# Substitutions in a minibinder against methylated-DNA--protein-cysteine methyltransferase

The target is a bacterial methylated-DNA--protein-cysteine methyltransferase.

Target sequence: MSYQAGIFETPLAPAVAVVDDRGALVQFFFAAQGSAEFPSLRGMAIRWNDEAIIPVVRQVGEYFENQRRHFDLPLAPMGSPFQKAVWAELTKIPFGTTMSYGELAARIGQPGGARAVGRANATNPIALVVPCHRVIGADGTLTGYAGGLPLKRALLEHEGVHRQNGQLELTGPLLPC

Starting binder: MKVEEKDGKVTVTLPASEMIDFLVKRHRAIKKAGEPIPESEIKPDENGNDVIELPLELFEEVLKLDQ

Here is the predicted structure of the unmutated complex.
Amino acid sequence: MSYQAGIFETPLAPAVAVVDDRGALVQFFFAAQGSAEFPSLRGMAIRWNDEAIIPVVRQVGEYFENQRRHFDLPLAPMGSPFQKAVWAELTKIPFGTTMSYGELAARIGQPGGARAVGRANATNPIALVVPCHRVIGADGTLTGYAGGLPLKRALLEHEGVHRQNGQLELTGPLLPC
Amino acid sequence: MKVEEKDGKVTVTLPASEMIDFLVKRHRAIKKAGEPIPESEIKPDENGNDVIELPLELFEEVLKLDQ
């Protein structure tokens, strides 16, 4: 399997997208300045070609310009069957809504499996398009995100996710970063 | 960062995590010059680092963006 990848700017951070030889999105992540962790591209034969990701750039641009709430992109995330089941369920969470880890676990037939679901959510290789940022704690807390809590908060705010009684639960100062 | 220069080209060797930051800076440097981003191939070496070759002039522009 050969892959192509590209880099583009978003209002939140530069982003990297990786597509397979059919053009299906395999990885997407924000390359935020100061982030210590990026997904490993090791073991992938990658040609860096921004033209290969034009449909991703267009739809992500439309998302940030409030012209798109649903992505229409082919997806091919790599992972275990359990991870893929979690990620597939994530794609059903609508723009501007959230779900608890426990509810997500129940929806995939694993009631009581919130911790395992949380780990699978954290390993989502396709940020934004597979909307792992829409999963939060049952009490409204932002408990983790592969790109960091500031990015998760920014995505939720972009989507108009208003906190319970007008506020999201904050675990730190105004905008941690 | 391991840097080797030969014939006006520079070979840069970096851990994979640092290569993404380098590519972002390279992308910005090319865009600042008003040019399309060229295709490139980045291959791991035997030690698991990523290796990229680029023109010396572009490498120098990337260093100016380094903070």

Every structure and effect reported here comes from computational prediction, not measurement.

## Ile20Met/Asp21Glu/Leu23Pro

Note on Ile20Met/Asp21Glu/Leu23Pro: predicted binding goes down sharply. In the starting design, which remains the reference, Ile20 in the first helix rests against target Phe29, Phe38 and Trp48, and Leu23 also meets Trp48. The mutant cannot be placed reliably. Proline may disrupt the helix, but its effect is not isolated.

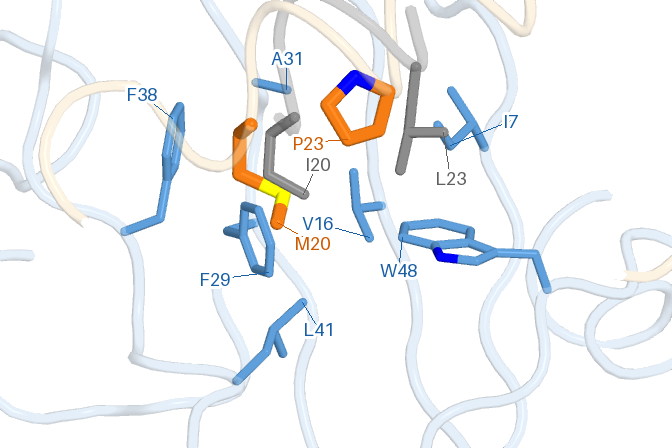
Ile20Met/Leu23Pro, with old side chains gray, new ones orange, and target residues including Phe29, Phe38 and Trp48 blue. Throughout, dashed lines are the polar contacts of just the one model drawn; the text follows the consensus of the predictions, so the two can differ.

## Asp21Pro/Ile37Asn/Ile52Leu

Once Asp21Pro/Ile37Asn/Ile52Leu is in the sequence, affinity is expected to be higher. In the binder's loop, Asn37 hydrogen-bonds to target Asp50, plausibly suiting that carboxylate better than isoleucine does, although binder His27 loses its own bond there. Binder Pro21 packs against target Phe38, which aspartate only grazed, while Leu52 makes no lasting contact. All three enter the reference.

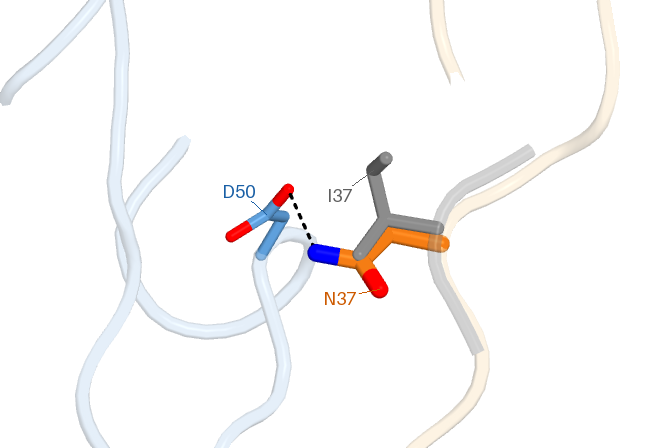
Ile37Asn beside target Asp50.

## Glu41Pro

Predicted binding with Glu41Pro worsens. Glu41, in the binder's third strand, only brushes target Ile46, yet the mutant loses the contacts of binder Ile20 with target Trp48 and binder Asn37 with target Asp50. Proline may distort the strand in a way that gains elsewhere cannot offset.

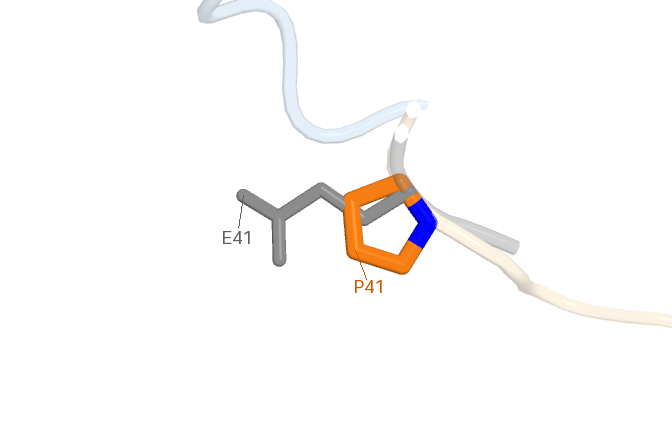
Glu41Pro, with the old binder laid onto the new pose.

## Asn37Glu

Binding-wise, the Asn37Glu mutant is predicted to be essentially unchanged. Glutamate replaces the hydrogen bond to target Asp50 with a nearby like charge, but lies against target Trp48, which may compensate. The reference keeps Asn37.

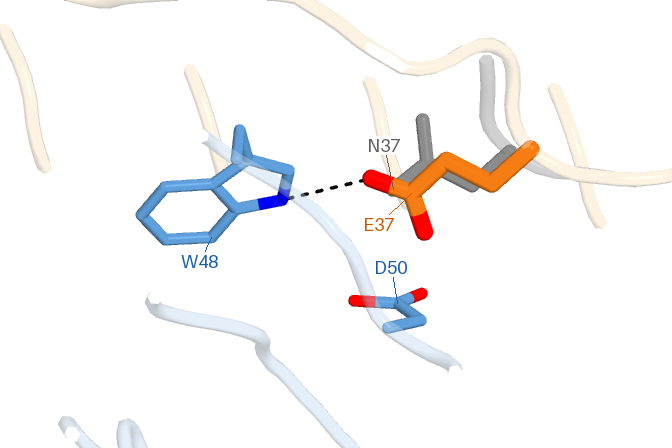
Asn37Glu with target Trp48 and Asp50.

## His27Asn/Pro44Val/Leu52Ile

Note on His27Asn/Pro44Val/Leu52Ile: computed binding stays about the same. Binder position 27 trades packing and a hydrogen bond at target Ile7 for a hydrogen bond to Asp50. Binder Val44 reaches target Arg42, and position 52 stays off the interface. Gains and losses may cancel, and none of these substitutions is kept.

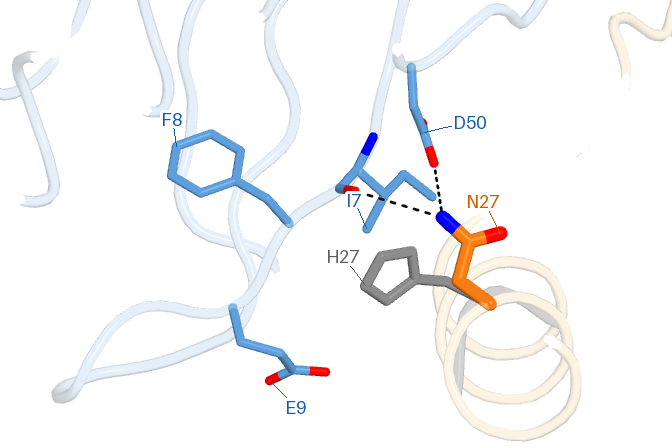
His27Asn with target Ile7, Phe8, Glu9 and Asp50.

## Arg28Asn/Glu39Phe/Asn49His

With Arg28Asn/Glu39Phe/Asn49His in place, predicted affinity is lower. The salt bridges from binder Arg28 to target Glu9 and binder Glu39 to target Arg47 disappear. The pose shifts, with Phe39 against target Trp48 and Asp50, while binder His49 makes no steady contact. The lost charge pairs are a plausible cause.

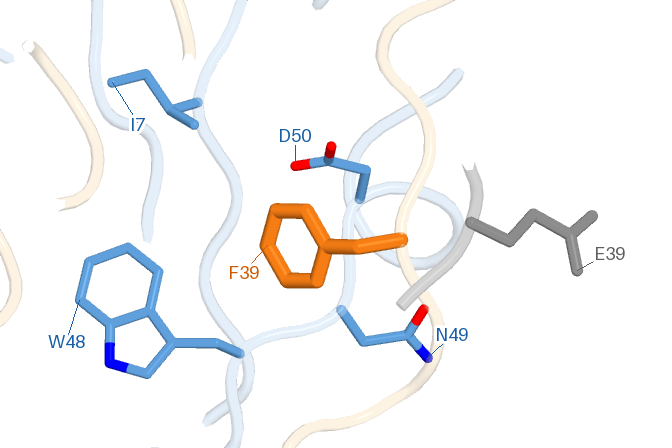
Glu39Phe near target Trp48, Asn49 and Asp50, with the old binder laid onto the new pose.

## Glu39Arg/Glu41Pro/Ile42Val

Modelled binding with Glu39Arg/Glu41Pro/Ile42Val worsens greatly, and no dependable pose emerges. Glu41Pro is already unfavorable alone. In addition, binder Arg39 may repel target Arg47, and Val42 shortens a side chain that leaned on target Trp48.

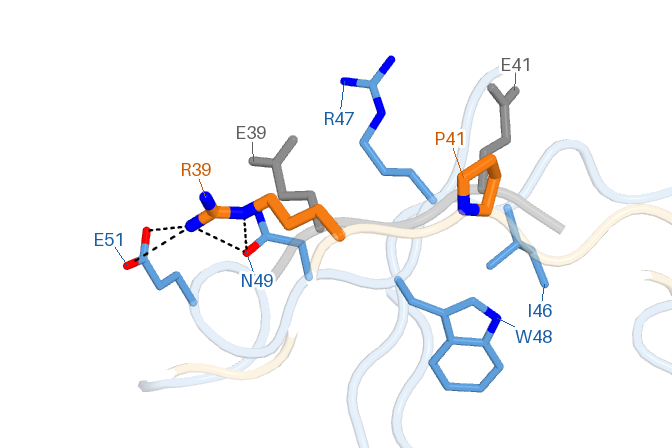
Glu39Arg/Glu41Pro with target Ile46, Arg47, Trp48 and Asn49.

## Ile20Leu/Arg26Asn/Pro38Gln/Glu39Asp

In predicted binding, the Ile20Leu/Arg26Asn/Pro38Gln/Glu39Asp mutant is impaired. In the reference, Ile20 fits against target Val16, Phe29, Phe38 and Trp48, Glu39 engages target Arg47 and Asn49, and the other two positions only skim Trp48. Altered shape at 20 or shorter reach at 39 could matter, but the mutant's placement is too uncertain to tell.

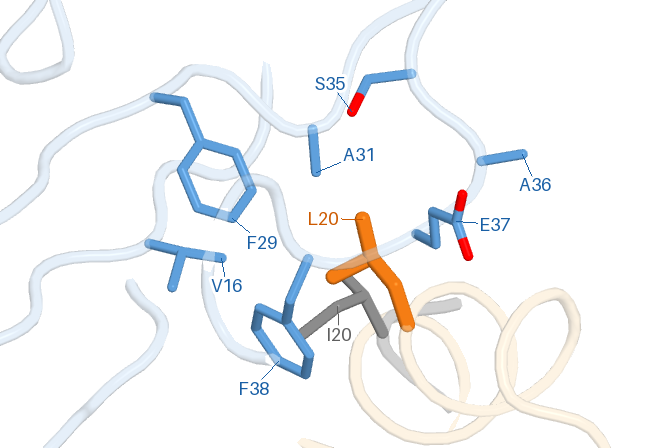
Ile20Leu with target residues including Val16, Phe29 and Phe38.

## Ala16Pro/Arg26Leu/Glu39Asn/Glu60Pro

Note on Ala16Pro/Arg26Leu/Glu39Asn/Glu60Pro: predicted binding goes up. Binder Pro16 meets target Glu37. Binder Leu26, His27 and Pro38 gather on target Trp48 as Ile20 and Ile42 leave it. Asn39 exchanges the salt bridge to target Arg47 for a backbone hydrogen bond, and Pro60 in the second helix has no stable contact. Repacking around the tryptophan may help, though no substitution can be credited alone. This mutant becomes the reference.

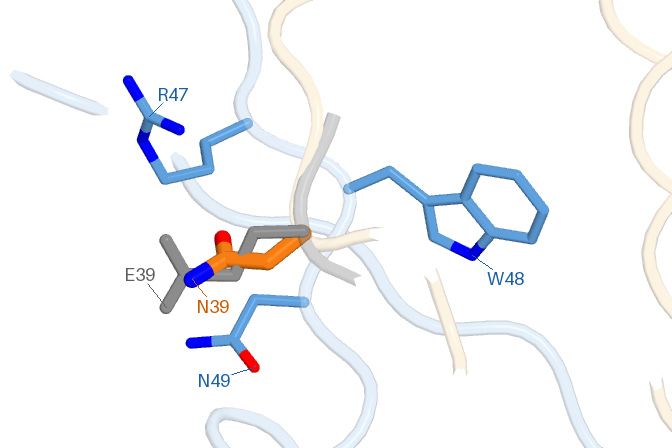
Glu39Asn with target Arg47, Trp48 and Asn49.

## Pro16His/Ser17Val/Met19Trp/Ile20Leu

Once Pro16His/Ser17Val/Met19Trp/Ile20Leu is in the first helix, expected affinity is lower. His16 moves to target Phe38 and Arg42, Val17 takes over the contact with target Glu37, and bulky Trp19 hardly reaches the target. Leu20 keeps target Phe29 but exchanges Ala36 and Phe38 for Ala31 and Ser35, perhaps fitting the aromatic patch less well than isoleucine.

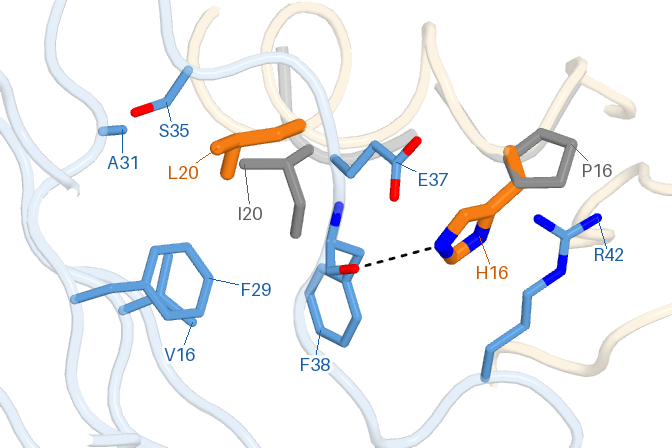
Ile20Leu/Pro16His with target residues including Phe29, Phe38 and Arg42.

## Pro21Met/Asn39Ser/Ser40Met

Computed binding with Pro21Met/Asn39Ser/Ser40Met worsens. Met21 finds target Ala31 and Met40 lies against target Trp48, but the backbone hydrogen bonds from binder positions 39 and 40 to target Arg47 and Trp48 vanish. Binder Leu26 and His27 also leave Trp48. Added hydrophobic contact seems a poor replacement for backbone pairing.

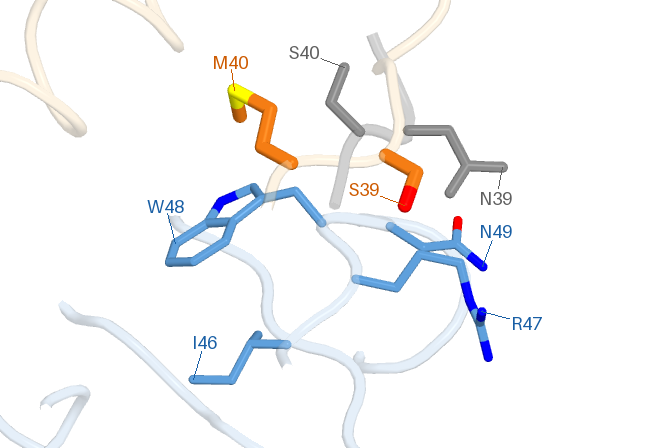
Asn39Ser/Ser40Met along target Ile46 to Asn49.

## Asn37Thr/Pro38Ser/Asn39Asp

Binding-wise, the Asn37Thr/Pro38Ser/Asn39Asp mutant is predicted to be impaired. Thr37 touches target Trp48 instead of bonding to Asp50, and Ser38 loses proline's packing on that tryptophan. Asp39 forms a salt bridge with target Arg47 in place of the backbone hydrogen bond, apparently too little to repay the loop's losses.

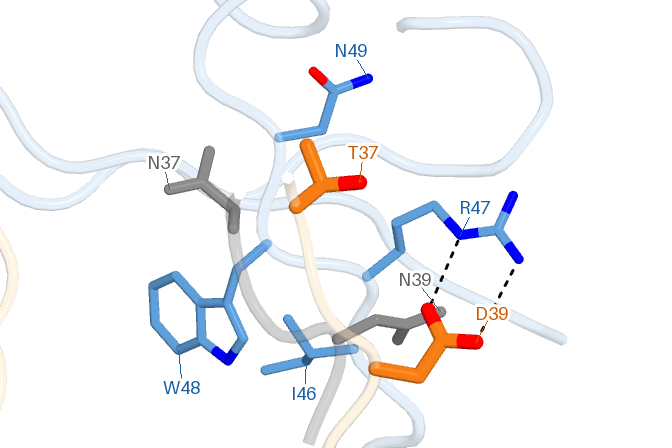
Asn39Asp/Asn37Thr near target Arg47 and Trp48, with the old binder laid onto the new pose.

## Ile20Arg/Leu23Tyr/Ile30Trp/Lys43Asp

Note on Ile20Arg/Leu23Tyr/Ile30Trp/Lys43Asp: modelled binding drops steeply, leaving no trustworthy pose. In the reference, Ile20, Leu23 and Ile30 together cover target Ile7, Phe29, Phe38 and Trp48, while Lys43 rests on target Ala45. A charge and two large rings probably fit this hydrophobic face badly.

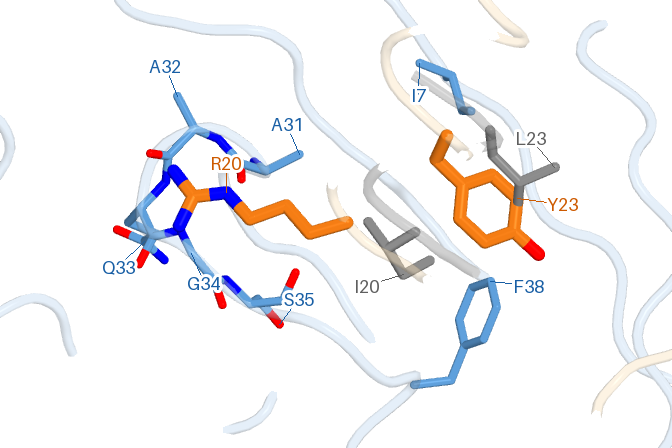
Ile20Arg/Leu23Tyr near target Ile7, Ala31 and Phe38, with the mutant laid onto the earlier pose.

## Ile42Gln

Once Ile42Gln is in the sequence, predicted affinity is higher. This strand position keeps its backbone pairing with target Ile46 and adds a hydrogen bond to Trp48, which isoleucine's side chain cannot make. Binder Ile20 returns to Trp48 as Leu26 and His27 withdraw, and Pro16 leaves target Glu37. The new bond plausibly explains the gain, and Gln42 joins the reference.

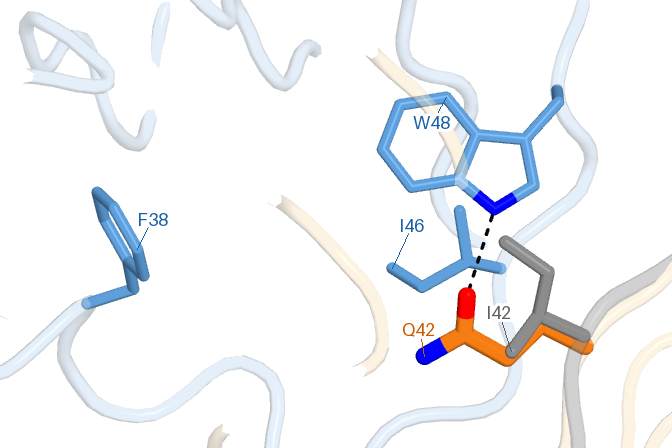
Ile42Gln with target Phe38, Ile46 and Trp48.

## Leu52Tyr

Binding with Leu52Tyr is predicted to worsen. From the binder's fourth strand, tyrosine packs against target Trp48, which leucine scarcely reaches. The contacts do not explain the decline, and Leu52 stays.

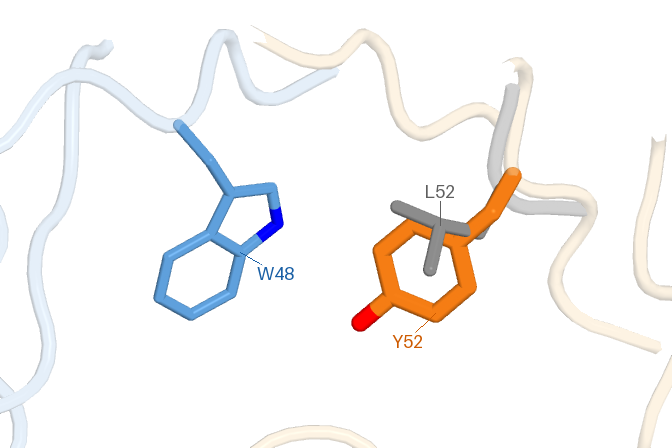
Leu52Tyr beside target Trp48.

## Glu41Lys

In computed binding, the Glu41Lys mutant is impaired. Glutamate lies along target Arg47, whereas lysine only grazes Ile46, and binder Lys43 loses target Ala45. Repulsion between the new lysine and the target's arginine is a likely reason.

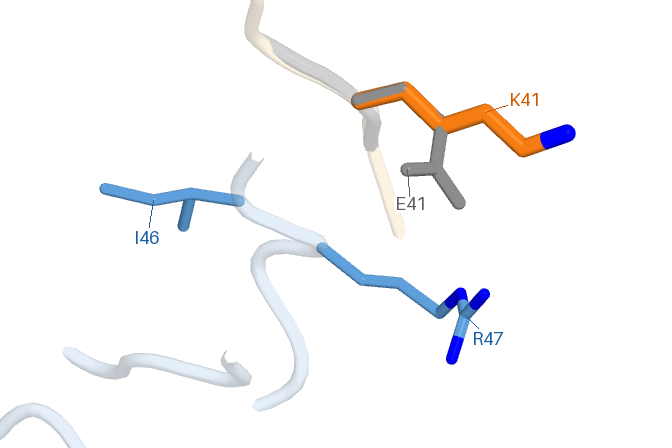
Glu41Lys with target Ile46 and Arg47.

## His27Thr

Note on His27Thr: predicted binding goes up. Histidine packs against target Ile7 and hydrogen-bonds to its backbone, while the smaller threonine hardly contacts it. Elsewhere, binder Glu41 gains a salt bridge with target Arg47, so the benefit may be indirect. Thr27 is carried forward.

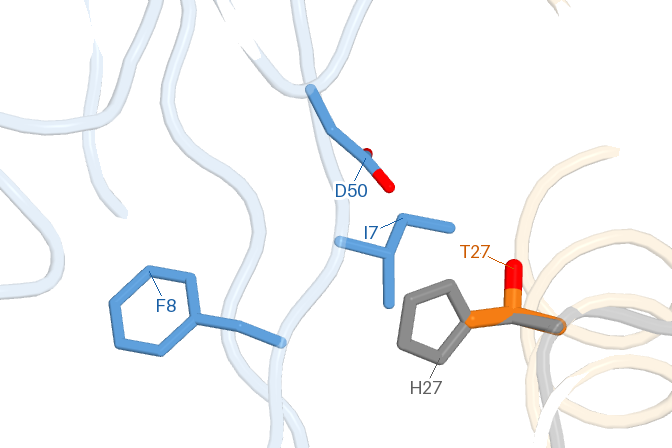
His27Thr with target Ile7, Phe8 and Asp50.

## What this target wants from a binder

The best design carries Ala16Pro/Asp21Pro/Arg26Leu/His27Thr/Ile37Asn/Glu39Asn/Ile42Gln/Ile52Leu/Glu60Pro. Its interface is confidently modelled, and its predicted binding is far better than that of the start.

Final binder: MKVEEKDGKVTVTLPPSEMIPFLVKLTRAIKKAGEPNPNSEQKPDENGNDVLELPLELFPEVLKLDQ

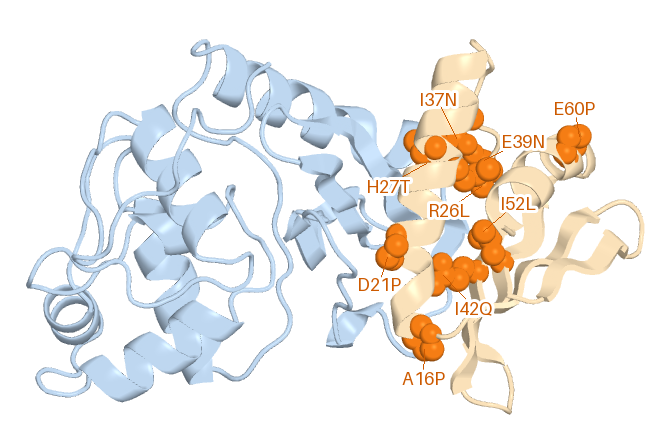
The final complex, with the target pale blue, the binder pale orange and side chains that differ from the start as orange spheres.

The predictions favor an aliphatic face on the binder's first helix: Ile20 against target Val16, Phe29, Leu41 and Trp48, Leu23 against Ile7 and Trp48, and Val24 against Ile7 and Pro14. Beside them, binder Arg28 pairs with target Glu9, and a small threonine is preferred to histidine at 27.

They also favor a polar loop and strand running along target residues 43 to 50. Binder Ser40 and Gln42 pair backbones with target Trp48 and Ile46, and Gln42 also hydrogen-bonds to the tryptophan. Acidic Glu41 complements target Arg47, while Asn39, Lys43 and Pro44 rest on target Asn49, Ala45 and Gly43. Binder Asn37 bonds to target Asp50, although glutamate does about as well.

The predictions argue against proline or lysine at binder position 41 and tyrosine at 52. With less certainty, because those substitutions come in groups, they discourage proline at 23, charge or aromatic bulk on the helix's hydrophobic face, and changes that sacrifice the strand's backbone hydrogen bonds.